The starting design was a helical minibinder of 90 residues, directed at a protein-tyrosine-phosphatase from Jeotgalibacillus. Its fourth helix lay across a group of target loops and made most of the contacts, with support from its third helix.

Target sequence: MTKNYQPLLDQHIWIGGANDAVEANTNEQIDIIFDLRSENQETNTPANRVHLPITDDAAHQDESVKQAVEKVKEAVDEKKKVYFHCSGGKNRTGTLAAALLLEYKKASTVDDAVEKAKAIRPAISPKPEMIDVLRRLYPTNA

Starting design: SRNKRRMERLVKRMKATKNIRILARIARRLLRLLEQDENRDSKFFKHAMRTIRFFLRINGGGRPSPRKRRILLDLAYDVEEVMDLVLASL

The predicted pose of the binder on its target:
């Protein structure tokens, strides 16, 4: 059962669900919380939350993932601690986690990246459409 | 449990369609089951109920524009994810 958040990259990136964002923020002194949901669903948005939607819309899906990767890398390059989440930390969180493992050369193929992300967070389960996004964004790792 | 099985069947149906009317009907049924369940005060149930209520509020009724339809489909997927967590907690 996946009740908690996990480190994806030590000292830099933590991942989880929406329910775990407050705990992660407090425990790890998160500098930026990236909310990957399409809409702001919170009535009180903490000052360090950035809305960074990953969409299921086929026309914008690839770019939304690519932009999310770029924003997380930018924050890490600035030595900031990052937490990212969607609702359950399964599809969009898993997709971004796998993409980042590829970006940081911690995985050799898309399938390898997904399996490594699942090893870190068992709840991760990218939809087939998101696997296709990853293969398009990382064609030499497909 | 019987309530768990009912929710599992509804989630499976939700995953099988992109029809907003059907998704909204399923979401309303899931909400009633969650509200009546003895576990309704757990963090998983509360999160699921909030997510479903948000989806239903945005849905509003009528035929959605293409942009609103994309938002509603993303929100329906949010419901699927939180319901998976509810079911895993049982």
């Amino acid at each position: 059962m996946t009740k908690n958040y996990q480190p994806l990259l030590d000292q830099h990136i933590w991942i989880g669900g929406a329910n775990d964002a407050v705990e992660a923020n407090t425990n790890e002194q998160i500098d930026i919380i990236f909310d990957l949901r399409s809409e702001n669903q919170e009535t009180n948005t903490p000052a360090n939350r950035v809305h960074l939607p990953i969409t299921d819309d086929a026309a914008h899906q690839d770019e939304s993932v690519k932009q999310a990767v770029e924003k997380v890398k930018e924050a890490v390059d600035e030595k900031k601690k990052v937490y990212f989440h969607c609702s359950g930390g399964k599809n969009r969180t898993g997709t971004l986690a796998a993409a980042l493992l590829l970006e940081y050369k911690k995985a050799s193929t898309v399938d390898d990246a997904v399996e490594k992300a699942k090893a870190i967070r068992p709840a991760i389960s990218p939809k087939p459409e998101m696997i296709d996004v990853l293969r398009r964004l990382y064609p030499t790792n497909a | 449990s019987r309530n768990k099985r009912r929710m599992e069947r509804l989630v499976k149906r939700m995953k099988a369609t992109k029809n907003i009317r059907i998704l909204a009907r399923i979401a309303r049924r899931l909400l009633r089951l969650l509200e009546q369940d003895e576990n309704r005060d757990s963090k998983f149930f509360k999160h699921a109920m909030r997510t479903i209520r948000f989806f239903l509020r945005i849905n509003g009724g009528g035929r959605p524009s293409p942009r609103k339809r994309r938002i509603l489909l993303d929100l329906a997927y949010d419901v699927e994810e939180v319901m998976d967590l509810v079911l895993a907690s049982l």

All structures and binding changes here were computational predictions, not observations. Each round was compared with the reference, the best design up to that point, which at first was the starting design.

Round 1 made the mutation Lys43→Arg in helix 3, where the lysine's backbone hydrogen-bonded to the target's Asn19. Predicted binding was essentially unchanged, and the reference stayed. The arginine kept that bond, made further contact with Asn19 and formed a salt bridge with the target's Asp20. Such surface contacts may gain little over contact with water.

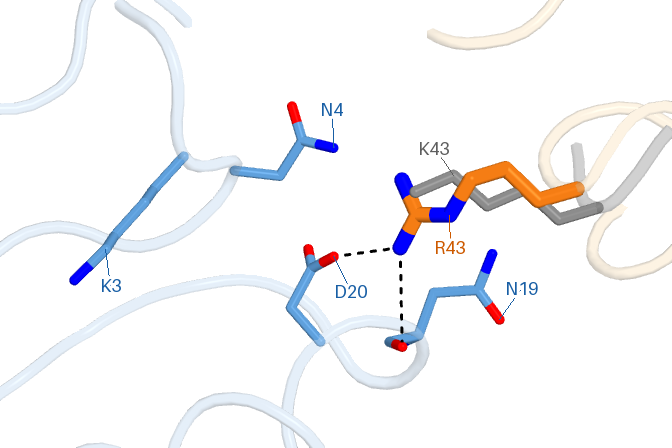
Lys43→Arg near the target's Asn19 and Asp20, with the old side chain gray, the new one orange and target residues blue. These views use one predicted model apiece and draw its polar contacts as dashes; some don't hold up in repeat predictions, and the text doesn't count them.

Round 2 combined Asp74→Leu, Glu80→Asp and Ser89→Trp in helix 4. Asp74 rested against the target's Ser38, close to the like-charged Asp56, while the other two had no steady target contact. The result was a large predicted loss. The variant could not be placed reliably on the target, and no single mutation could be blamed.

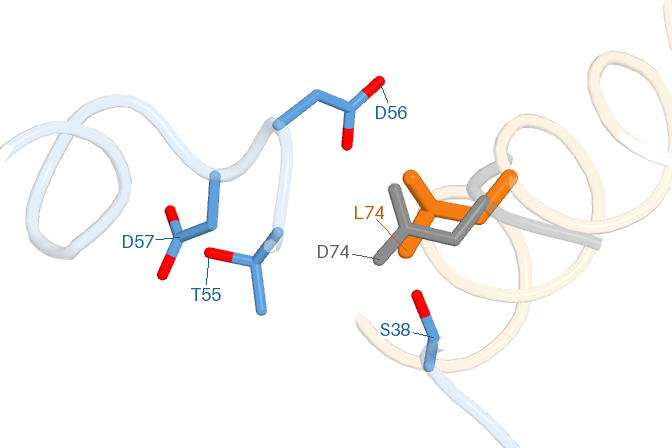
Asp74→Leu beside the target's Ser38, Thr55, Asp56 and Asp57.

Round 3 introduced Tyr77→Met, Asp78→Val and Glu81→Ala. Tyr77 lay against the target's Asn91 and Lys127. Asp78 hydrogen-bonded to Gln41 and Ser87 and paired with Arg92, while Glu81 hydrogen-bonded to the backbone of Gly88 and Asn91. The modelled interface deteriorated sharply, leaving no dependable binding position. Nonpolar side chains cannot replace those bonds, so removing both carboxylates was a plausible cause.

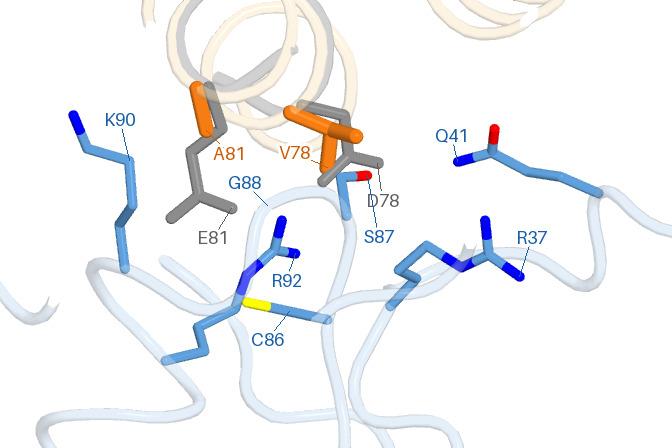
Glu81→Ala and Asp78→Val laid onto the reference's pose, near the target's Gln41, Ser87, Gly88 and Arg92.

Round 4 tried Lys43→Ala, Ile71→Phe and Leu75→Phe. Lys43 had its backbone bond to the target's Asn19, and both helix 4 residues leaned on the target's Glu39. Together the mutations were predicted to diminish binding greatly, and no convincing complex emerged. Two aromatic rings may have crowded the Glu39 loop, although the loss of the lysine could also have mattered.

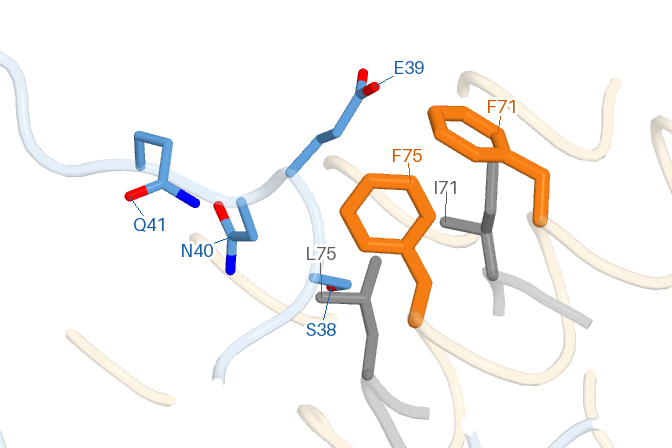
Leu75→Phe and Ile71→Phe beside the target's Ser38, Glu39, Asn40 and Gln41.

Round 5 tested Met14→Leu in helix 1, at a position with no steady target contact. The modelled interaction held about level, and the mutation was not kept. The leucine also stayed clear of the target. Elsewhere, the binder's Asp78 reached the target's Arg37 and its Glu81 paired with Arg92, without evident benefit.

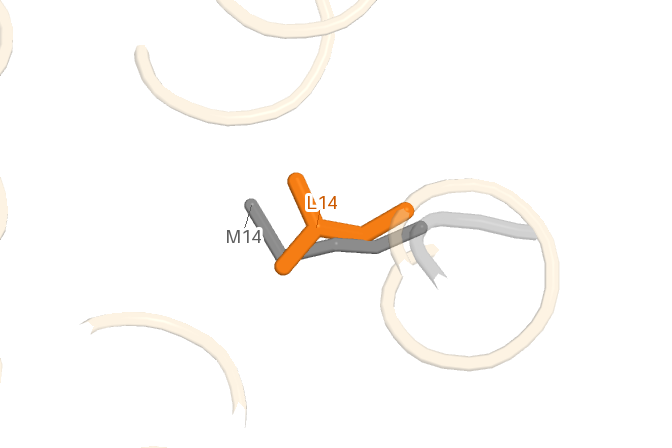
Met14→Leu, with no target residue close enough to be drawn.

Round 6 brought together Lys43→Arg, Tyr77→Met and Asp78→Arg. The old residues touched the target at Asn19, at Asn91 and Lys127, and at Gln41, Ser87 and Arg92, respectively. Predicted binding was far weaker, with no trustworthy placement. Since Arg43 alone had been neutral, suspicion fell on the other two mutations, particularly the positive charge that replaced Arg92's acidic partner.

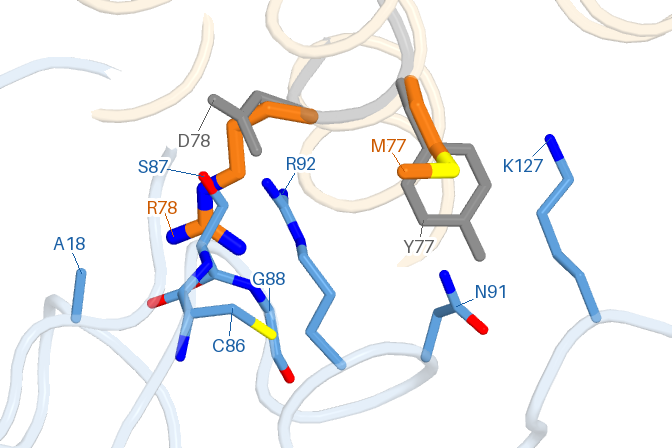
Asp78→Arg and Tyr77→Met laid onto the reference's pose, near the target's Ser87, Asn91, Arg92 and Lys127.

Round 7 changed only Glu81→Thr. The glutamate had lain against the target's Gly88 and Lys90 and hydrogen-bonded to the backbone of Gly88 and Asn91. This gave a large predicted loss, and the binder's position became uncertain. The target loop from Cys86 to Arg92 has the pattern of a phosphate-binding loop, whose backbone NH groups suit an anion. Threonine, short and uncharged, probably could not fill that role.

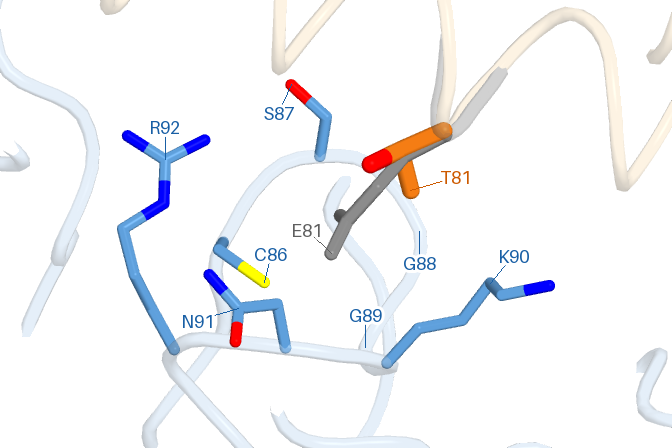
Glu81→Thr laid onto the reference's pose, beside the target loop from Cys86 to Arg92.

Round 8 combined His47→Leu, Tyr77→Glu and Leu85→Ser. His47 touched the target's Asn19 and Ser87, Tyr77 its Asn91 and Lys127, and Leu85 its Gly88. The set was predicted to boost binding, and all three mutations entered the new reference. Leu47 settled against Ala18 and Asn19, while Ser85 only grazed Gly88. Glu77 stayed against Lys127, hydrogen-bonded to Asn91 and formed a salt bridge with Arg92, despite lying near the target's Asp56. The binder's Asp74 and Glu80 also gained salt bridges, to Arg92 and Lys127 respectively. A better charge match with this basic patch was a likely contributor, but none of the three mutations was tested alone.

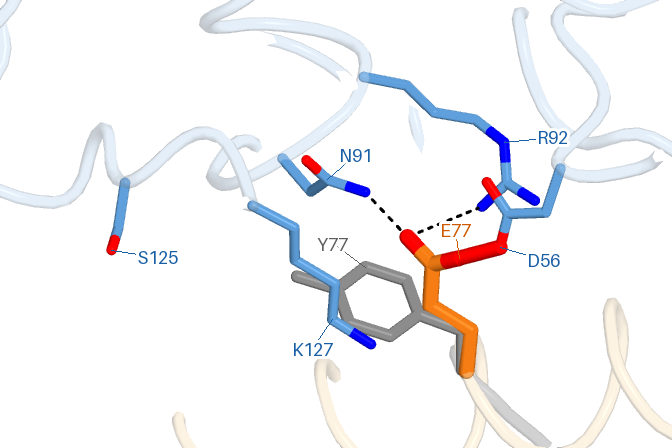
Tyr77→Glu among the target's Asp56, Asn91, Arg92 and Lys127.

Round 9 made Phe54→Trp, Ile71→Asp and Asp74→Pro. Phe54 rested on the target's Glu39 and Gln41, and Ile71 on Glu39. Asp74 now hydrogen-bonded to Ser38, Thr55 and the backbone of Asp56, besides pairing with Arg92. The modelled interaction got much weaker. Trp54 kept the same neighbours, but Asp71 put a negative charge next to Glu39, and Pro74 touched Ser38 and Asp56 without the polar bonds. Repulsion, lost bonds and proline's tendency to distort a helix could all have contributed.

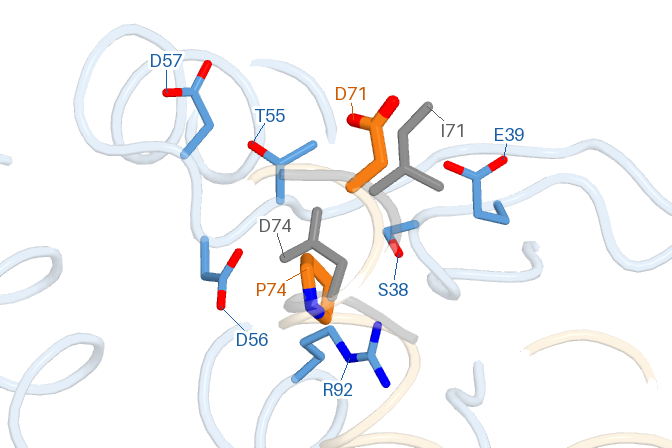
Asp74→Pro and Ile71→Asp near the target's Ser38, Glu39, Thr55, Asp56 and Arg92.

Round 10 tried Met49→Arg, at a helix 3 position that made no steady contact with the target. There was no clear predicted gain or loss, so the reference stood. The arginine found no partner either, which probably left its charge with little influence.

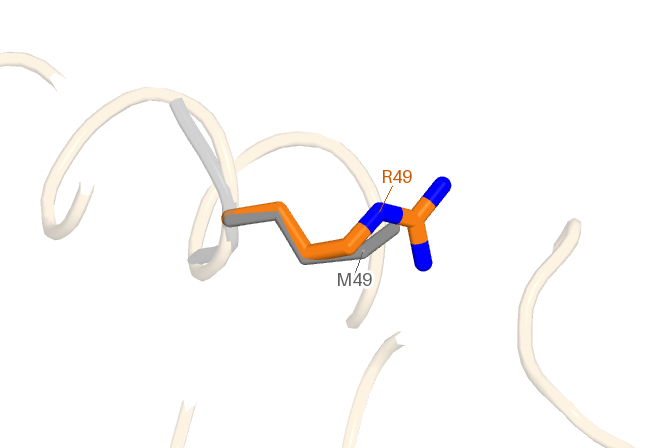
Met49→Arg, with no target residue near enough to show.

Round 11 returned to Met14→Leu, now alongside the round 8 mutations. The methionine still had no steady target contact. Predicted binding was stronger, and this variant became the reference. Leu14 did not engage the target, so the contacts did not explain the gain. An effect on the binder's own packing was possible, but the neutral result in round 5 argued against a general benefit.

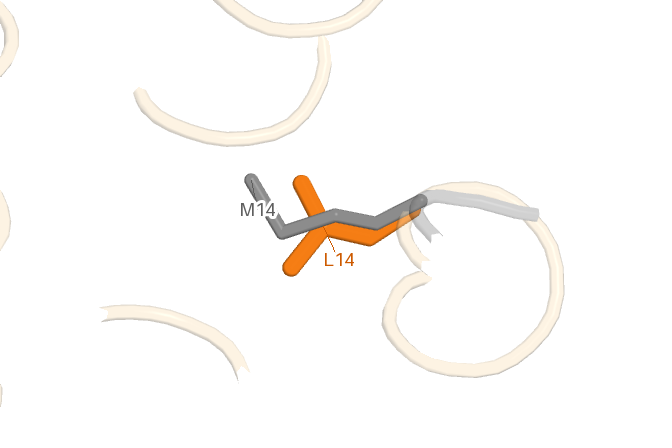
Met14→Leu in helix 1, with no target residue within drawing range.

Round 12 grouped Arg21→Lys in helix 2 with Met49→Arg and Asn59→Glu in helix 3. None of the old residues had a steady target contact. The modelled interface neither improved nor deteriorated appreciably, and the set was dropped. The replacements likewise stayed off the target, consistent with these positions lying outside the interface.

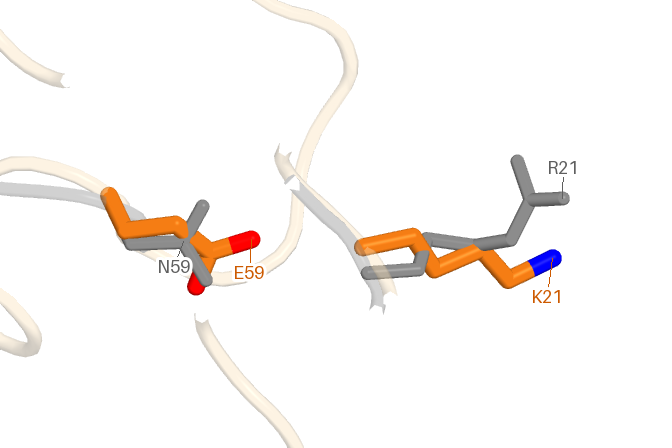
Arg21→Lys and Asn59→Glu, with no target residue close enough to appear.

Round 13 tested Val82→Tyr in helix 4, where the valine just brushed the target's Ser87. A large predicted loss followed. The tyrosine pressed against Ser87 and hydrogen-bonded to Arg37, and some contacts appeared elsewhere, including one between the binder's Phe44 and the target's Asn19. However, the binder's Lys43 lost its backbone bond to Asn19 and a salt bridge it had acquired with Asp20, and Leu47 left Asn19. The bulky ring seemed to have won its own contacts by displacing helix 3.

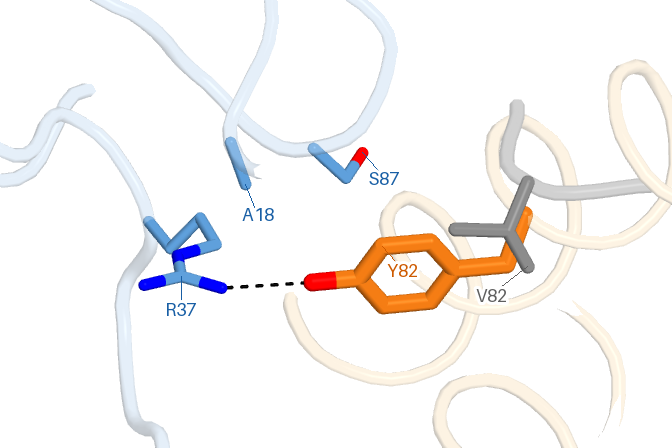
Val82→Tyr near the target's Ala18, Arg37 and Ser87.

Round 14 made Glu35→Lys in helix 2, where the glutamate had no steady partner on the target. Predicted binding stayed about the same, as did the reference. The lysine made no steady contact either, suggesting that the reversed charge was too remote to matter.

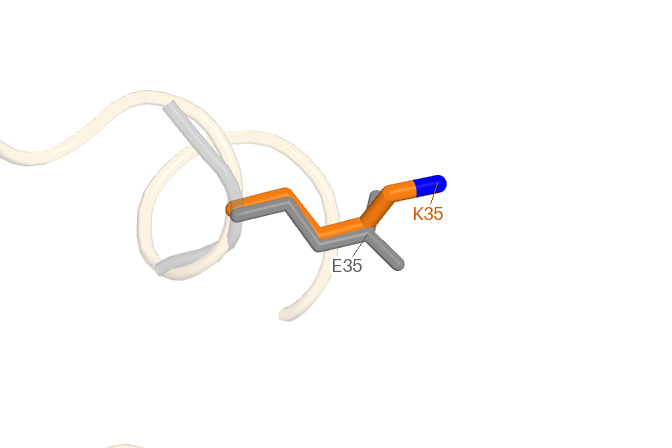
Glu35→Lys, with no target residue near enough to be drawn.

Round 15 introduced Leu47→Asn, replacing the leucine that lay against the target's Asn19. The mutation was predicted to diminish binding sharply. Asn47 still touched Asn19, while the binder's Glu77 lost contact with the target's Lys127 and its Asp78 gained contact with Ser87. These small shifts hardly explained so large a loss. Leucine's nonpolar surface and greater preference for helices may both have been useful.

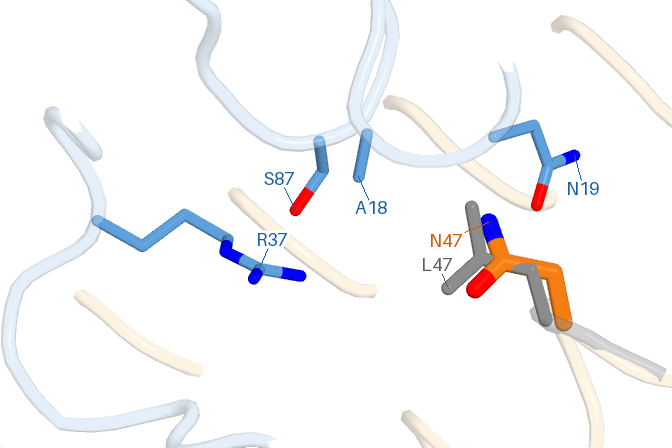
Leu47→Asn near the target's Ala18, Asn19, Arg37 and Ser87.

Round 16 tested Asp74→Leu alone. The aspartate touched the target's Ser38, hydrogen-bonded to Thr55 and the backbone of Asp56, and paired with Arg92, though it sat near Asp56's negative charge. The modelled interaction got weaker. Leu74 merely rested on Asp56, and a new salt bridge between the binder's Arg50 and the target's Glu42 did not compensate. The aspartate's polar bonds apparently outweighed the nearby repulsion.

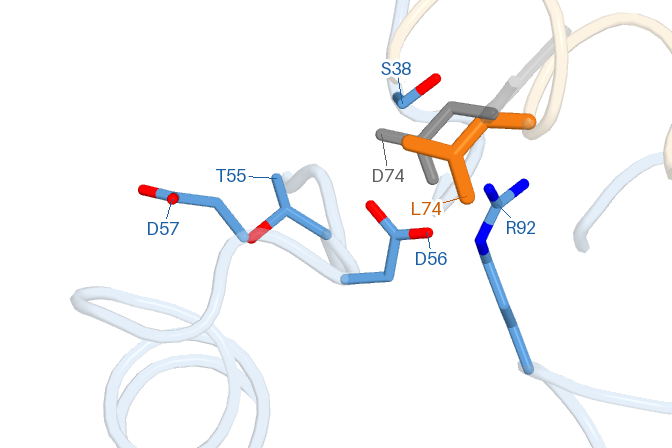
Asp74→Leu among the target's Ser38, Thr55, Asp56 and Arg92.

Round 17 combined Lys43→Leu, Ile71→Thr and Val82→Leu. Lys43 engaged the target's Asn19 and Asp20, Ile71 leaned on Glu39, and Val82 skimmed Ser87. Predicted binding was far weaker, and no reliable arrangement was found. A lost salt bridge, reduced packing at position 71 and crowding at position 82 were all possible causes that this round could not separate.

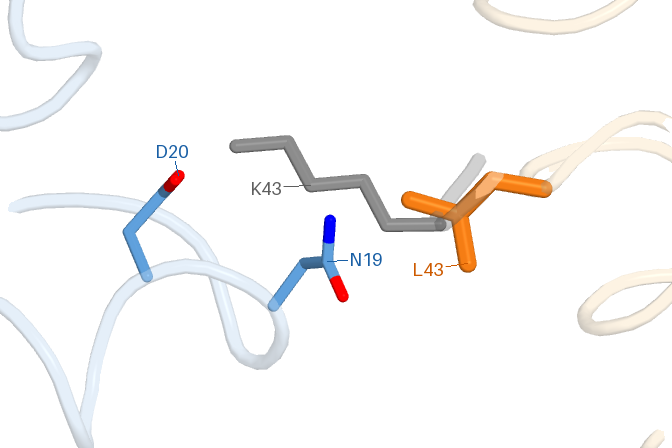
Lys43→Leu beside the target's Asn19 and Asp20.

The best design overall came from round 11 and carried Met14→Leu, His47→Leu, Tyr77→Glu and Leu85→Ser. Its predicted binding was far stronger than the starting design's, and its interface was modelled with confidence.

Final design: SRNKRRMERLVKRLKATKNIRILARIARRLLRLLEQDENRDSKFFKLAMRTIRFFLRINGGGRPSPRKRRILLDLAEDVEEVMDSVLASL

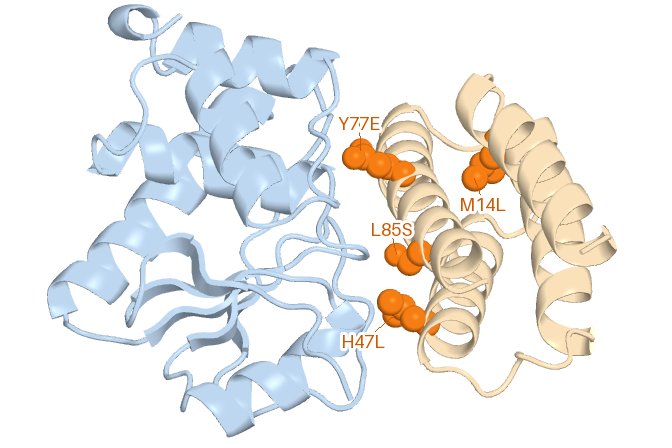
The final complex, with the target pale blue, the binder pale orange and the side chains that differ from the start as orange spheres.

The predictions favored an acidic face on helix 4, set against the target's phosphate-binding loop and nearby basic residues. Glu81 reached the loop backbone, Asp74, Glu77 and Asp78 gathered around the target's Arg92, and Glu80 and Asp84 paired with its Lys127 and Lys90. Single mutations supported the carboxylates at positions 81 and 74, while the evidence for 77 and 78 came only from combined changes.

Around this core, the predictions favored leucine at position 47 against the target's Asn19, lysine or arginine at 43 near Asp20, and a compact residue at 82. The binder's Phe54, Ile71 and Leu75 provided nonpolar packing against the target's Glu39, and its Arg70 paired with Asp57, though none was varied alone. The changes to avoid were removing or reversing the central negative charges, adding bulk at 82, placing asparagine at 47 and, less certainly, putting an acid or additional large rings beside Glu39.